The surface covered by this antibody Fv lay on the OTU domain of Arabidopsis thaliana OVARIAN TUMOR DOMAIN-containing deubiquitinating enzyme 12. It was made of helices and loops, with tyrosine, proline and methionine side chains beside a stretch rich in lysine and arginine. All structures and binding outcomes described here were computed, and none was measured in an assay.

Target sequence: LCELKVSGDGNCQFRALSDQLYRSPEYHKQVRREVVKQLKECRSMYESYVPMKYKRYYKKMGKFGEWGDHITLQAAADRFAAKICLLTSFRDTCFIEIIPQYQAPKGVLWLSFWSEVHYNSLYDI

Starting Fv: VH: EVQLVQSGAEVKKPGASVKVSCKASGYTFTSHTMHWVRQAPGQGLEWIGYIIPAFRYATYARKFQGRVTMTADTSTSTVYMELSSLRSEDTAVYYCARVSKHVPYVLGYWGQGTLVTVSS VL: DVQVTQSPSSLSASVGDRVTITCRSSQSLTDDDGDNNLSWYLHKPGKAPQLLIYEASNRASGVPDRFSGSGSGTDFTLTISSLQPEDFATYYCQQVYDPRWTFGQGTKVEIK

Computed backbone of the complex, before any changes:
């Protein structure tokens, strides 16, 4: 696997998703908006997992530069009907699959997750 | 109804690791987050982090980042908290706690606590 | 991280006294909707903590009327209007504005 490195800023999850979805990290703002739309429209799927007021959470995630988290990854999988495969820099789990909750996946997105903060896009050689 | 039953007390040496378990019953295990909180002797409550069993993801307090790992086993309805590179100041009672049924940012259900003693 | 600091660290009081505990945050805990993201817990040795107040002023189910919370922005208060024998405990504020929660240092309420 080859890694396309994206900018190490608060947009990196969405840049990596954009690159996998659209073959360019430059559409990360659109990807973020779609993920936030998922959080708003399907609140009951996520609200019980958010340890803060829910409306405050999705407003926060709508701000450009805000770091994505595991909930935004699950929302992306659900929104785009895609399985997300993460290769991680270890503790006990080097590989994580995030599967759409109510649809069969229509595709697979490959990301790396480094130092518990940074996401990059992955390609097969 | 909701019950959180933790593993028994542990005595460890500095530099070792400890893994505390918390078995949940009385609710759908994957429907809520589980938090971990500790209290060292003579000290206040300290939040360690939480895990979302449904997504198998955890978030940790910055102080514990790199030393703590939380996992969940849905087949046994059990969460685990592992703390590595133990120091004497890690001596504490460790609690698992589930959020309230209606308010996911308050802790309404608590385990009985697990004493971890770190001594040379 | 958002820090919260309680005062006093301890106090002595008699049954029937009014007790006031304060909690100060390093940043505002009031969100855009005007909600205050602060909780109060009671903790006795050998027992699990117990939720008292959430969103600064809402009593949790089963919490007696003598407990009340107030405040906004960076300054919050827990008041026990008439202290009872079962109220001798340590009290903690907790911010839930940031998903990485923090507790105050605690306020120990002791019998005089």

Binder residues carry H: for the heavy chain or L: for the light chain, and target residues have no prefix. Numbering is sequential along each chain and follows no antibody scheme. Each mutant was built on and compared with the template, the best design up to that point.

The first mutant combined L:L29I in CDR-L1 with L:Y97W in CDR-L3. L:L29 had no lasting contact with the target, while L:Y97 lay against R56 and hydrogen-bonded to it through both backbone and side chain. The result was a predicted gain, and both mutations entered the template. L:I29 also stayed clear of the target, and L:W97 kept the packing and the backbone bond but lost the side-chain bond. A broad indole may suit arginine, or isoleucine may have settled its loop, but the pair did not separate these effects.

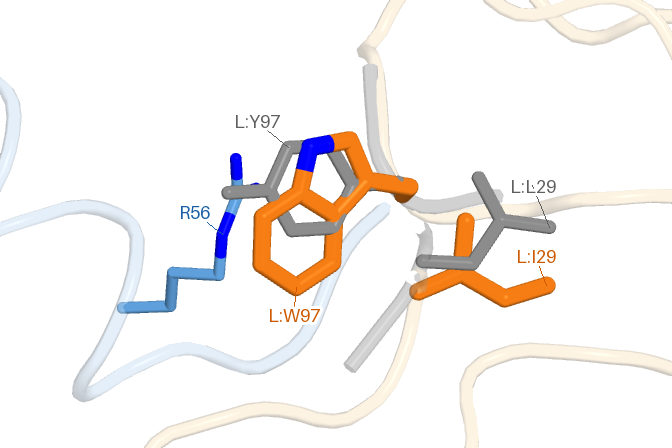
L:Y97W and L:L29I with R56, showing old side chains in gray, new ones in orange and the target in blue. Only one of the repeated predictions is pictured each time, with dashes for its possible hydrogen bonds; a bond that most other predictions lack is treated as absent in the text.

H:Y105F removed the hydroxyl from a CDR-H3 tyrosine that rested on P51, M52 and K53 and hydrogen-bonded to K53. A large predicted loss followed. Phenylalanine covered the same residues without the hydrogen bond, and elsewhere H:P104 left S48 and L:D33 lost its salt bridge to K55. The hydroxyl may have helped position the loop, though later templates kept the tyrosine without showing that bond.

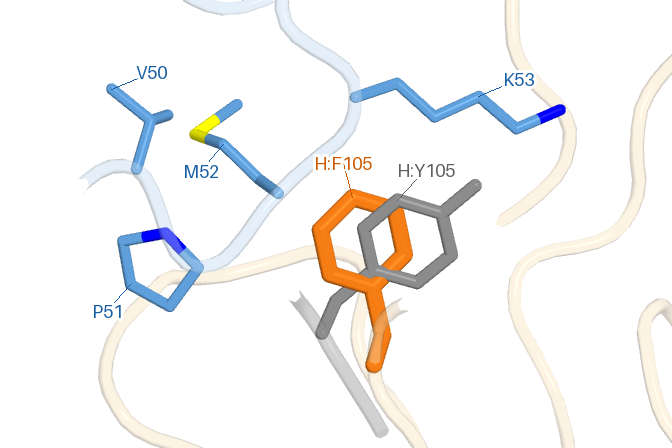
H:Y105F beside target residues V50, P51, M52 and K53.

H:Y105W changed the same tyrosine, together with L:W97D at the tryptophan lying on R56. This mutant gave a predicted loss and was dropped. H:W105 still covered P51, M52 and K53 but made no hydrogen bond to K53, while L:D97 exchanged the backbone bond to R56 for a salt bridge. Either missing bond could have mattered, and the new charge pair was apparently not enough to compensate.

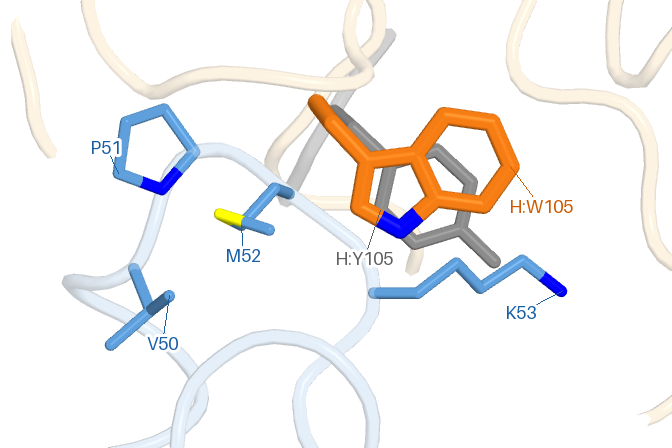
H:Y105W with V50, P51, M52 and K53 of the target.

L:P99A replaced a CDR-L3 proline that sat against M52. It brought a slight predicted gain and was carried forward. The alanine only grazed P51 and M52, so added contact did not explain the result. Removing the proline ring may have let the loop sit more comfortably.

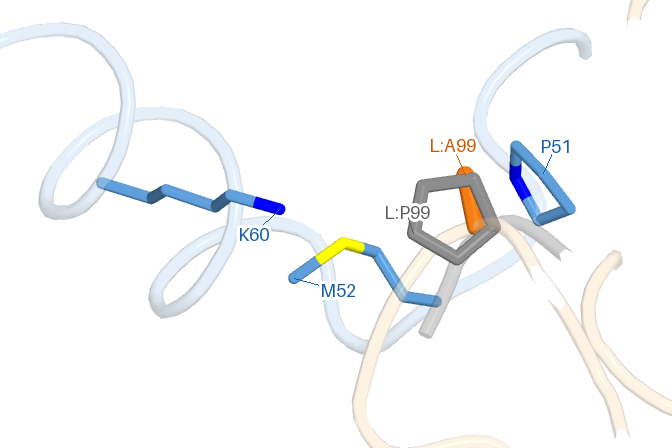
L:P99A near target residues P51, M52 and K60.

In CDR-L1, L:D32W put tryptophan in place of an aspartate that formed a salt bridge with K59. The outcome was a predicted loss. The indole spread across K55, R56 and K59, but the bridge was gone, as was the neighboring one between L:D33 and K55. This basic helix seemed better served by opposite charge than by aromatic bulk at this position.

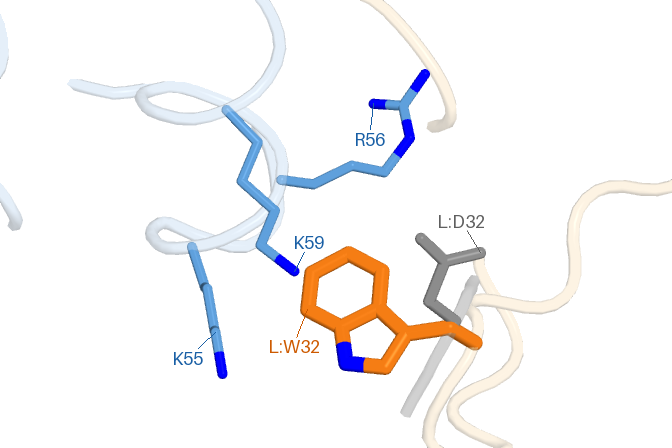
L:D32W with K55, R56 and K59 of the target.

H:F55L was paired with H:Y105V. The CDR-H2 phenylalanine had touched Y49, H70, I71 and Q74, and the tyrosine had covered P51, M52 and K53. Together they produced a predicted loss, leaving the template unchanged. Leucine reached only I71 and Q74, and valine only M52. Both smaller side chains probably left too much surface uncovered, although their shares of the loss could not be told apart.

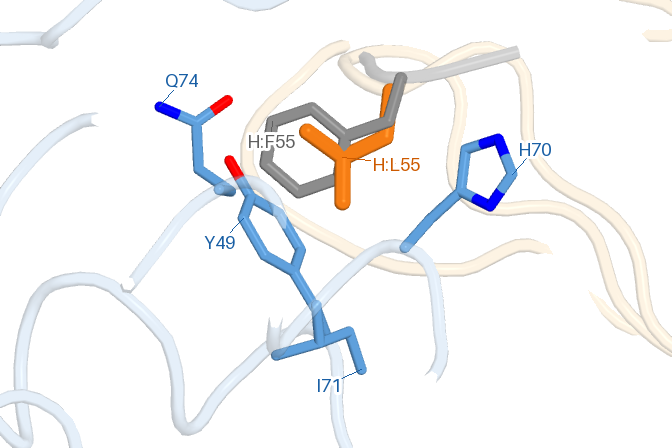
H:F55L among target residues Y49, H70, I71 and Q74.

H:I52V and H:A54K both fell in CDR-H2, where the isoleucine touched Y49 and I71 and the alanine touched Y49. With a predicted gain, this mutant became the template. Valine kept Y49 and let go of I71, while lysine stayed against Y49 and added a hydrogen bond to Q101. Lysine can pack with its hydrocarbon stem while its amine reaches a polar partner. That may have helped, as may a better fit of the smaller valine, but neither mutation was tested alone.

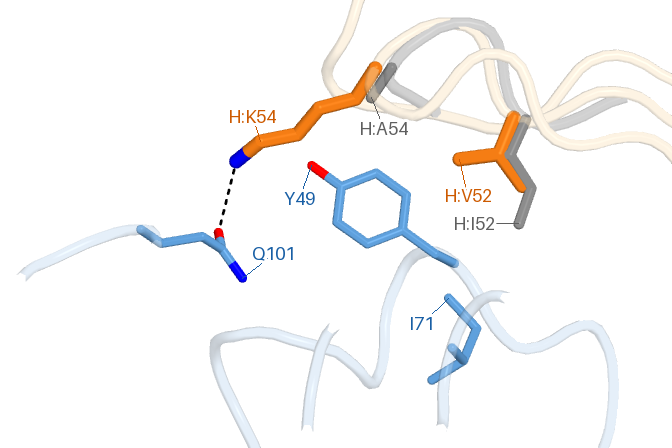
H:I52V and H:A54K with Y49, I71 and Q101 of the target.

The next mutant joined H:T33M, at a CDR-H1 threonine against Y49, with H:F55A, at the ring spanning Y49, H70, I71 and Q74. The predicted loss was large. Methionine reached Y49, V50 and P51, but alanine retained only H70. Y49 also lost its packing with H:V52 and H:K54 and its hydrogen bond to the backbone of H:T30. Removal of the ring, crowding by methionine or both probably disturbed the fit around Y49.

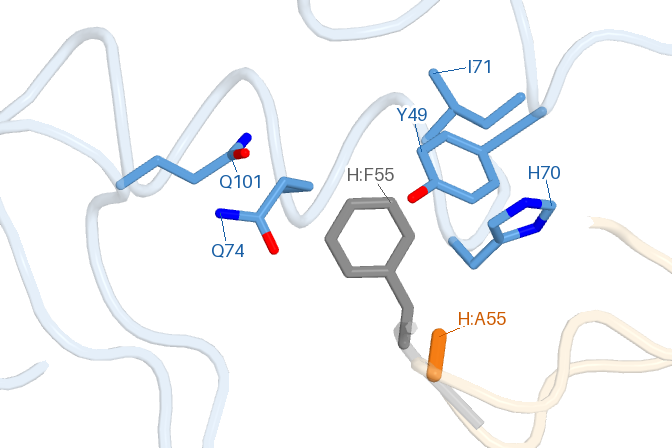
H:F55A with target residues Y49, H70, I71, Q74 and Q101.

L:W97Y restored the starting tyrosine where tryptophan lay on R56 and bonded to it through the backbone. Predicted binding was essentially unchanged, so the template kept tryptophan. Tyrosine preserved both interactions and recovered its side-chain hydrogen bond to R56. Either ring appeared adequate here, which cautioned against crediting the first mutant's predicted gain to tryptophan alone.

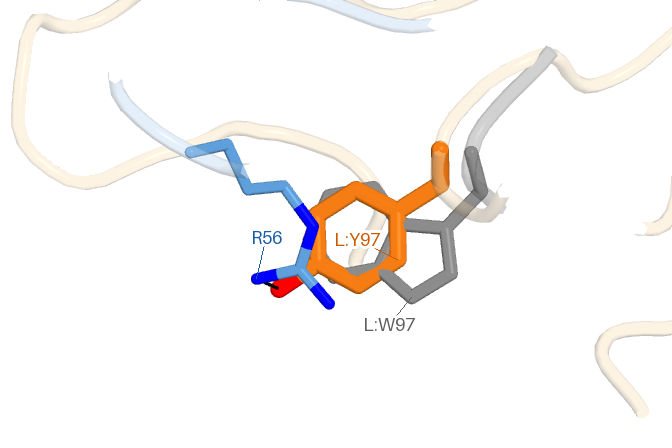
L:W97Y beside R56 of the target.

L:N37F was then combined with L:W97Y. The CDR-L1 asparagine only brushed K53 and R56, and the tryptophan rested on R56. Neither a predicted gain nor a loss emerged, and the template stood. L:F37 packed against K53 and R56, and L:Y97 again bonded to R56. However, H:Y105 came off P51, L:D35 stopped packing against K53 and H:K54 lost its bond to Q101, which may have offset the new contacts.

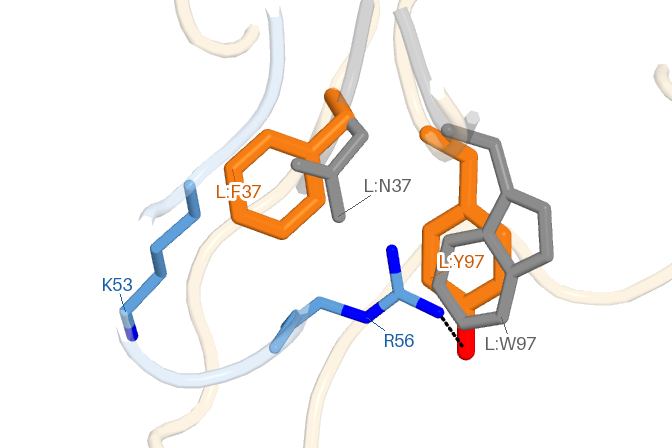
L:N37F and L:W97Y with target residues K53 and R56.

L:N37L changed only that asparagine at the fringe of K53 and R56. A slight predicted gain took it into the template. Leucine settled against K53, whose surroundings shifted: L:D31 gained a salt bridge to it, L:E55 lost one, and L:D35 no longer packed against it. H:H35 also met P51, and the bond from H:K54 to Q101 disappeared. A modest hydrophobic group plausibly suited the stem of K53, though these exchanges left the cause uncertain.

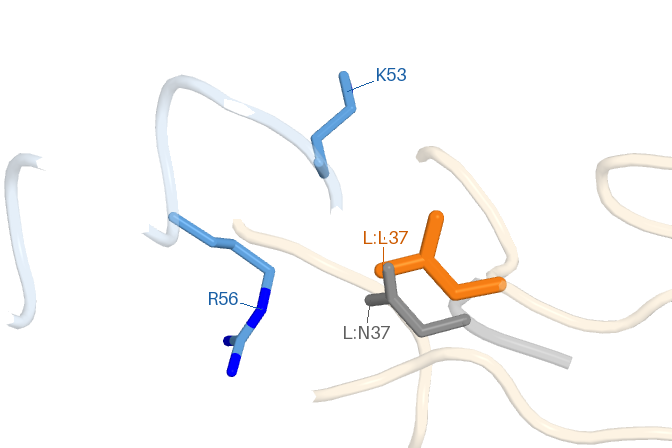
L:N37L next to K53 and R56 of the target.

L:W101Y altered a CDR-L3 tryptophan that lay against P51 and hydrogen-bonded to its backbone. This gave a slight predicted loss and was not kept. Tyrosine maintained the bond but not the packing, and the backbone bonds from H:T30 to Y49 and from H:S31 to S48 were lost. The larger indole seemed better able to bond to the proline and cover it at once.

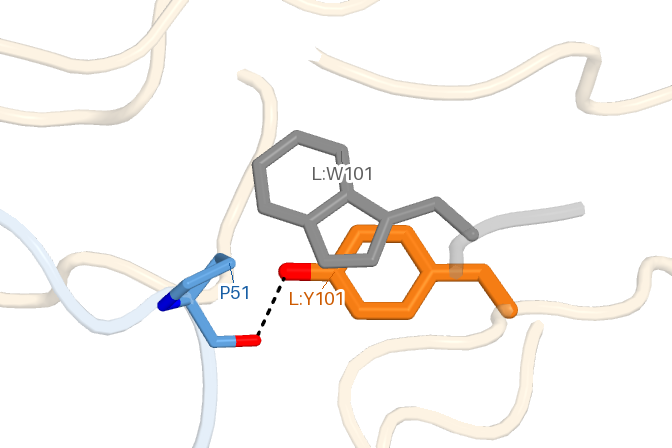
L:W101Y beside target residue P51.

L:W97Y was tried again on the template that now carried L:L37, replacing the tryptophan against R56. The prediction stayed about level, and tryptophan remained. Tyrosine once more added a side-chain hydrogen bond to the existing R56 contacts, while H:S31 lost its backbone bond to S48. The interactions shared by both aromatic residues probably mattered more than the hydroxyl.

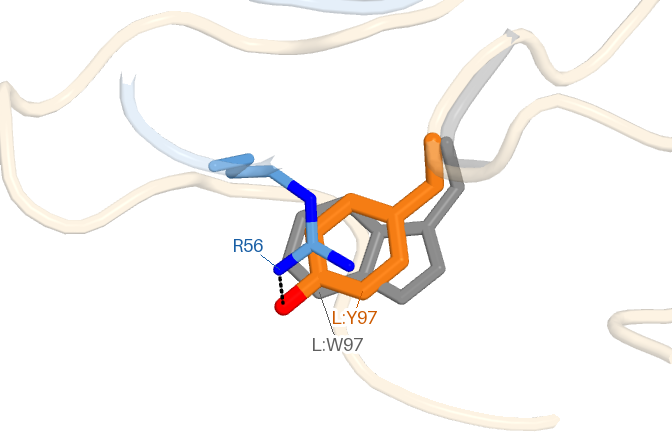
L:W97Y with target residue R56.

H:V52M lengthened the CDR-H2 valine that sat against Y49. It led to a predicted loss. Methionine touched I71 instead, and Y49 also lost its contact with H:F55 and its bond to the backbone of H:T30. Isoleucine and valine had both held Y49, suggesting that a compact, beta-branched side chain fitted here better than a long, flexible one.

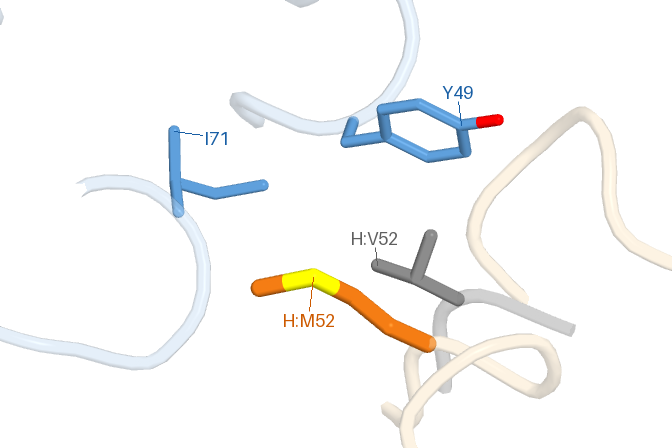
H:V52M with Y49 and I71 of the target.

The best design overall was the template established by L:N37L, which also carried H:I52V, H:A54K, L:L29I, L:Y97W and L:P99A. It showed a large predicted gain over the starting Fv, and its interface was modelled with confidence.

Final Fv: VH: EVQLVQSGAEVKKPGASVKVSCKASGYTFTSHTMHWVRQAPGQGLEWIGYIVPKFRYATYARKFQGRVTMTADTSTSTVYMELSSLRSEDTAVYYCARVSKHVPYVLGYWGQGTLVTVSS VL: DVQVTQSPSSLSASVGDRVTITCRSSQSITDDDGDNLLSWYLHKPGKAPQLLIYEASNRASGVPDRFSGSGSGTDFTLTISSLQPEDFATYYCQQVWDARWTFGQGTKVEIK

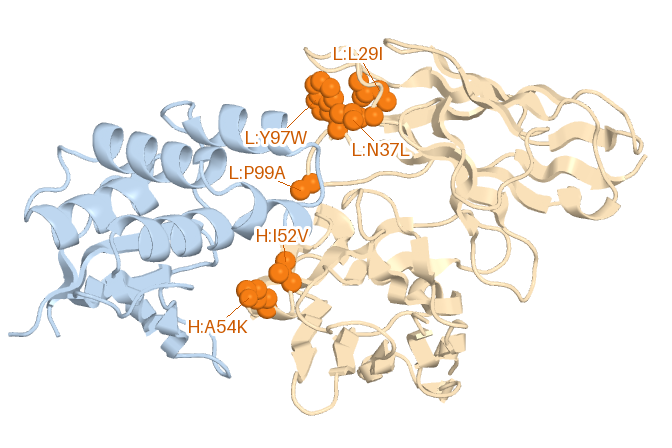
The final complex, with the target in pale blue, the binder in pale orange and side chains that differ from the start as orange spheres.

The predictions favored a binder that enclosed Y49 and the loop from P51 to K53 with aromatic and compact side chains. Around Y49, this meant phenylalanine at H:55 and a beta-branched residue at H:52, with H:V52 and H:K54 supported only as a pair. Along the loop, it meant tyrosine at H:105 and, by slight margins, tryptophan at L:101, alanine at L:99 and leucine at L:37. The basic helix was best matched by CDR-L1 aspartates, notably L:D32 opposite K59, and by either tryptophan or tyrosine at L:97 against R56. Designs fared worse in prediction when they replaced H:Y105, shrank H:F55 (tested only alongside other mutations), placed methionine at H:52 or traded the L:D32 salt bridge for bulk.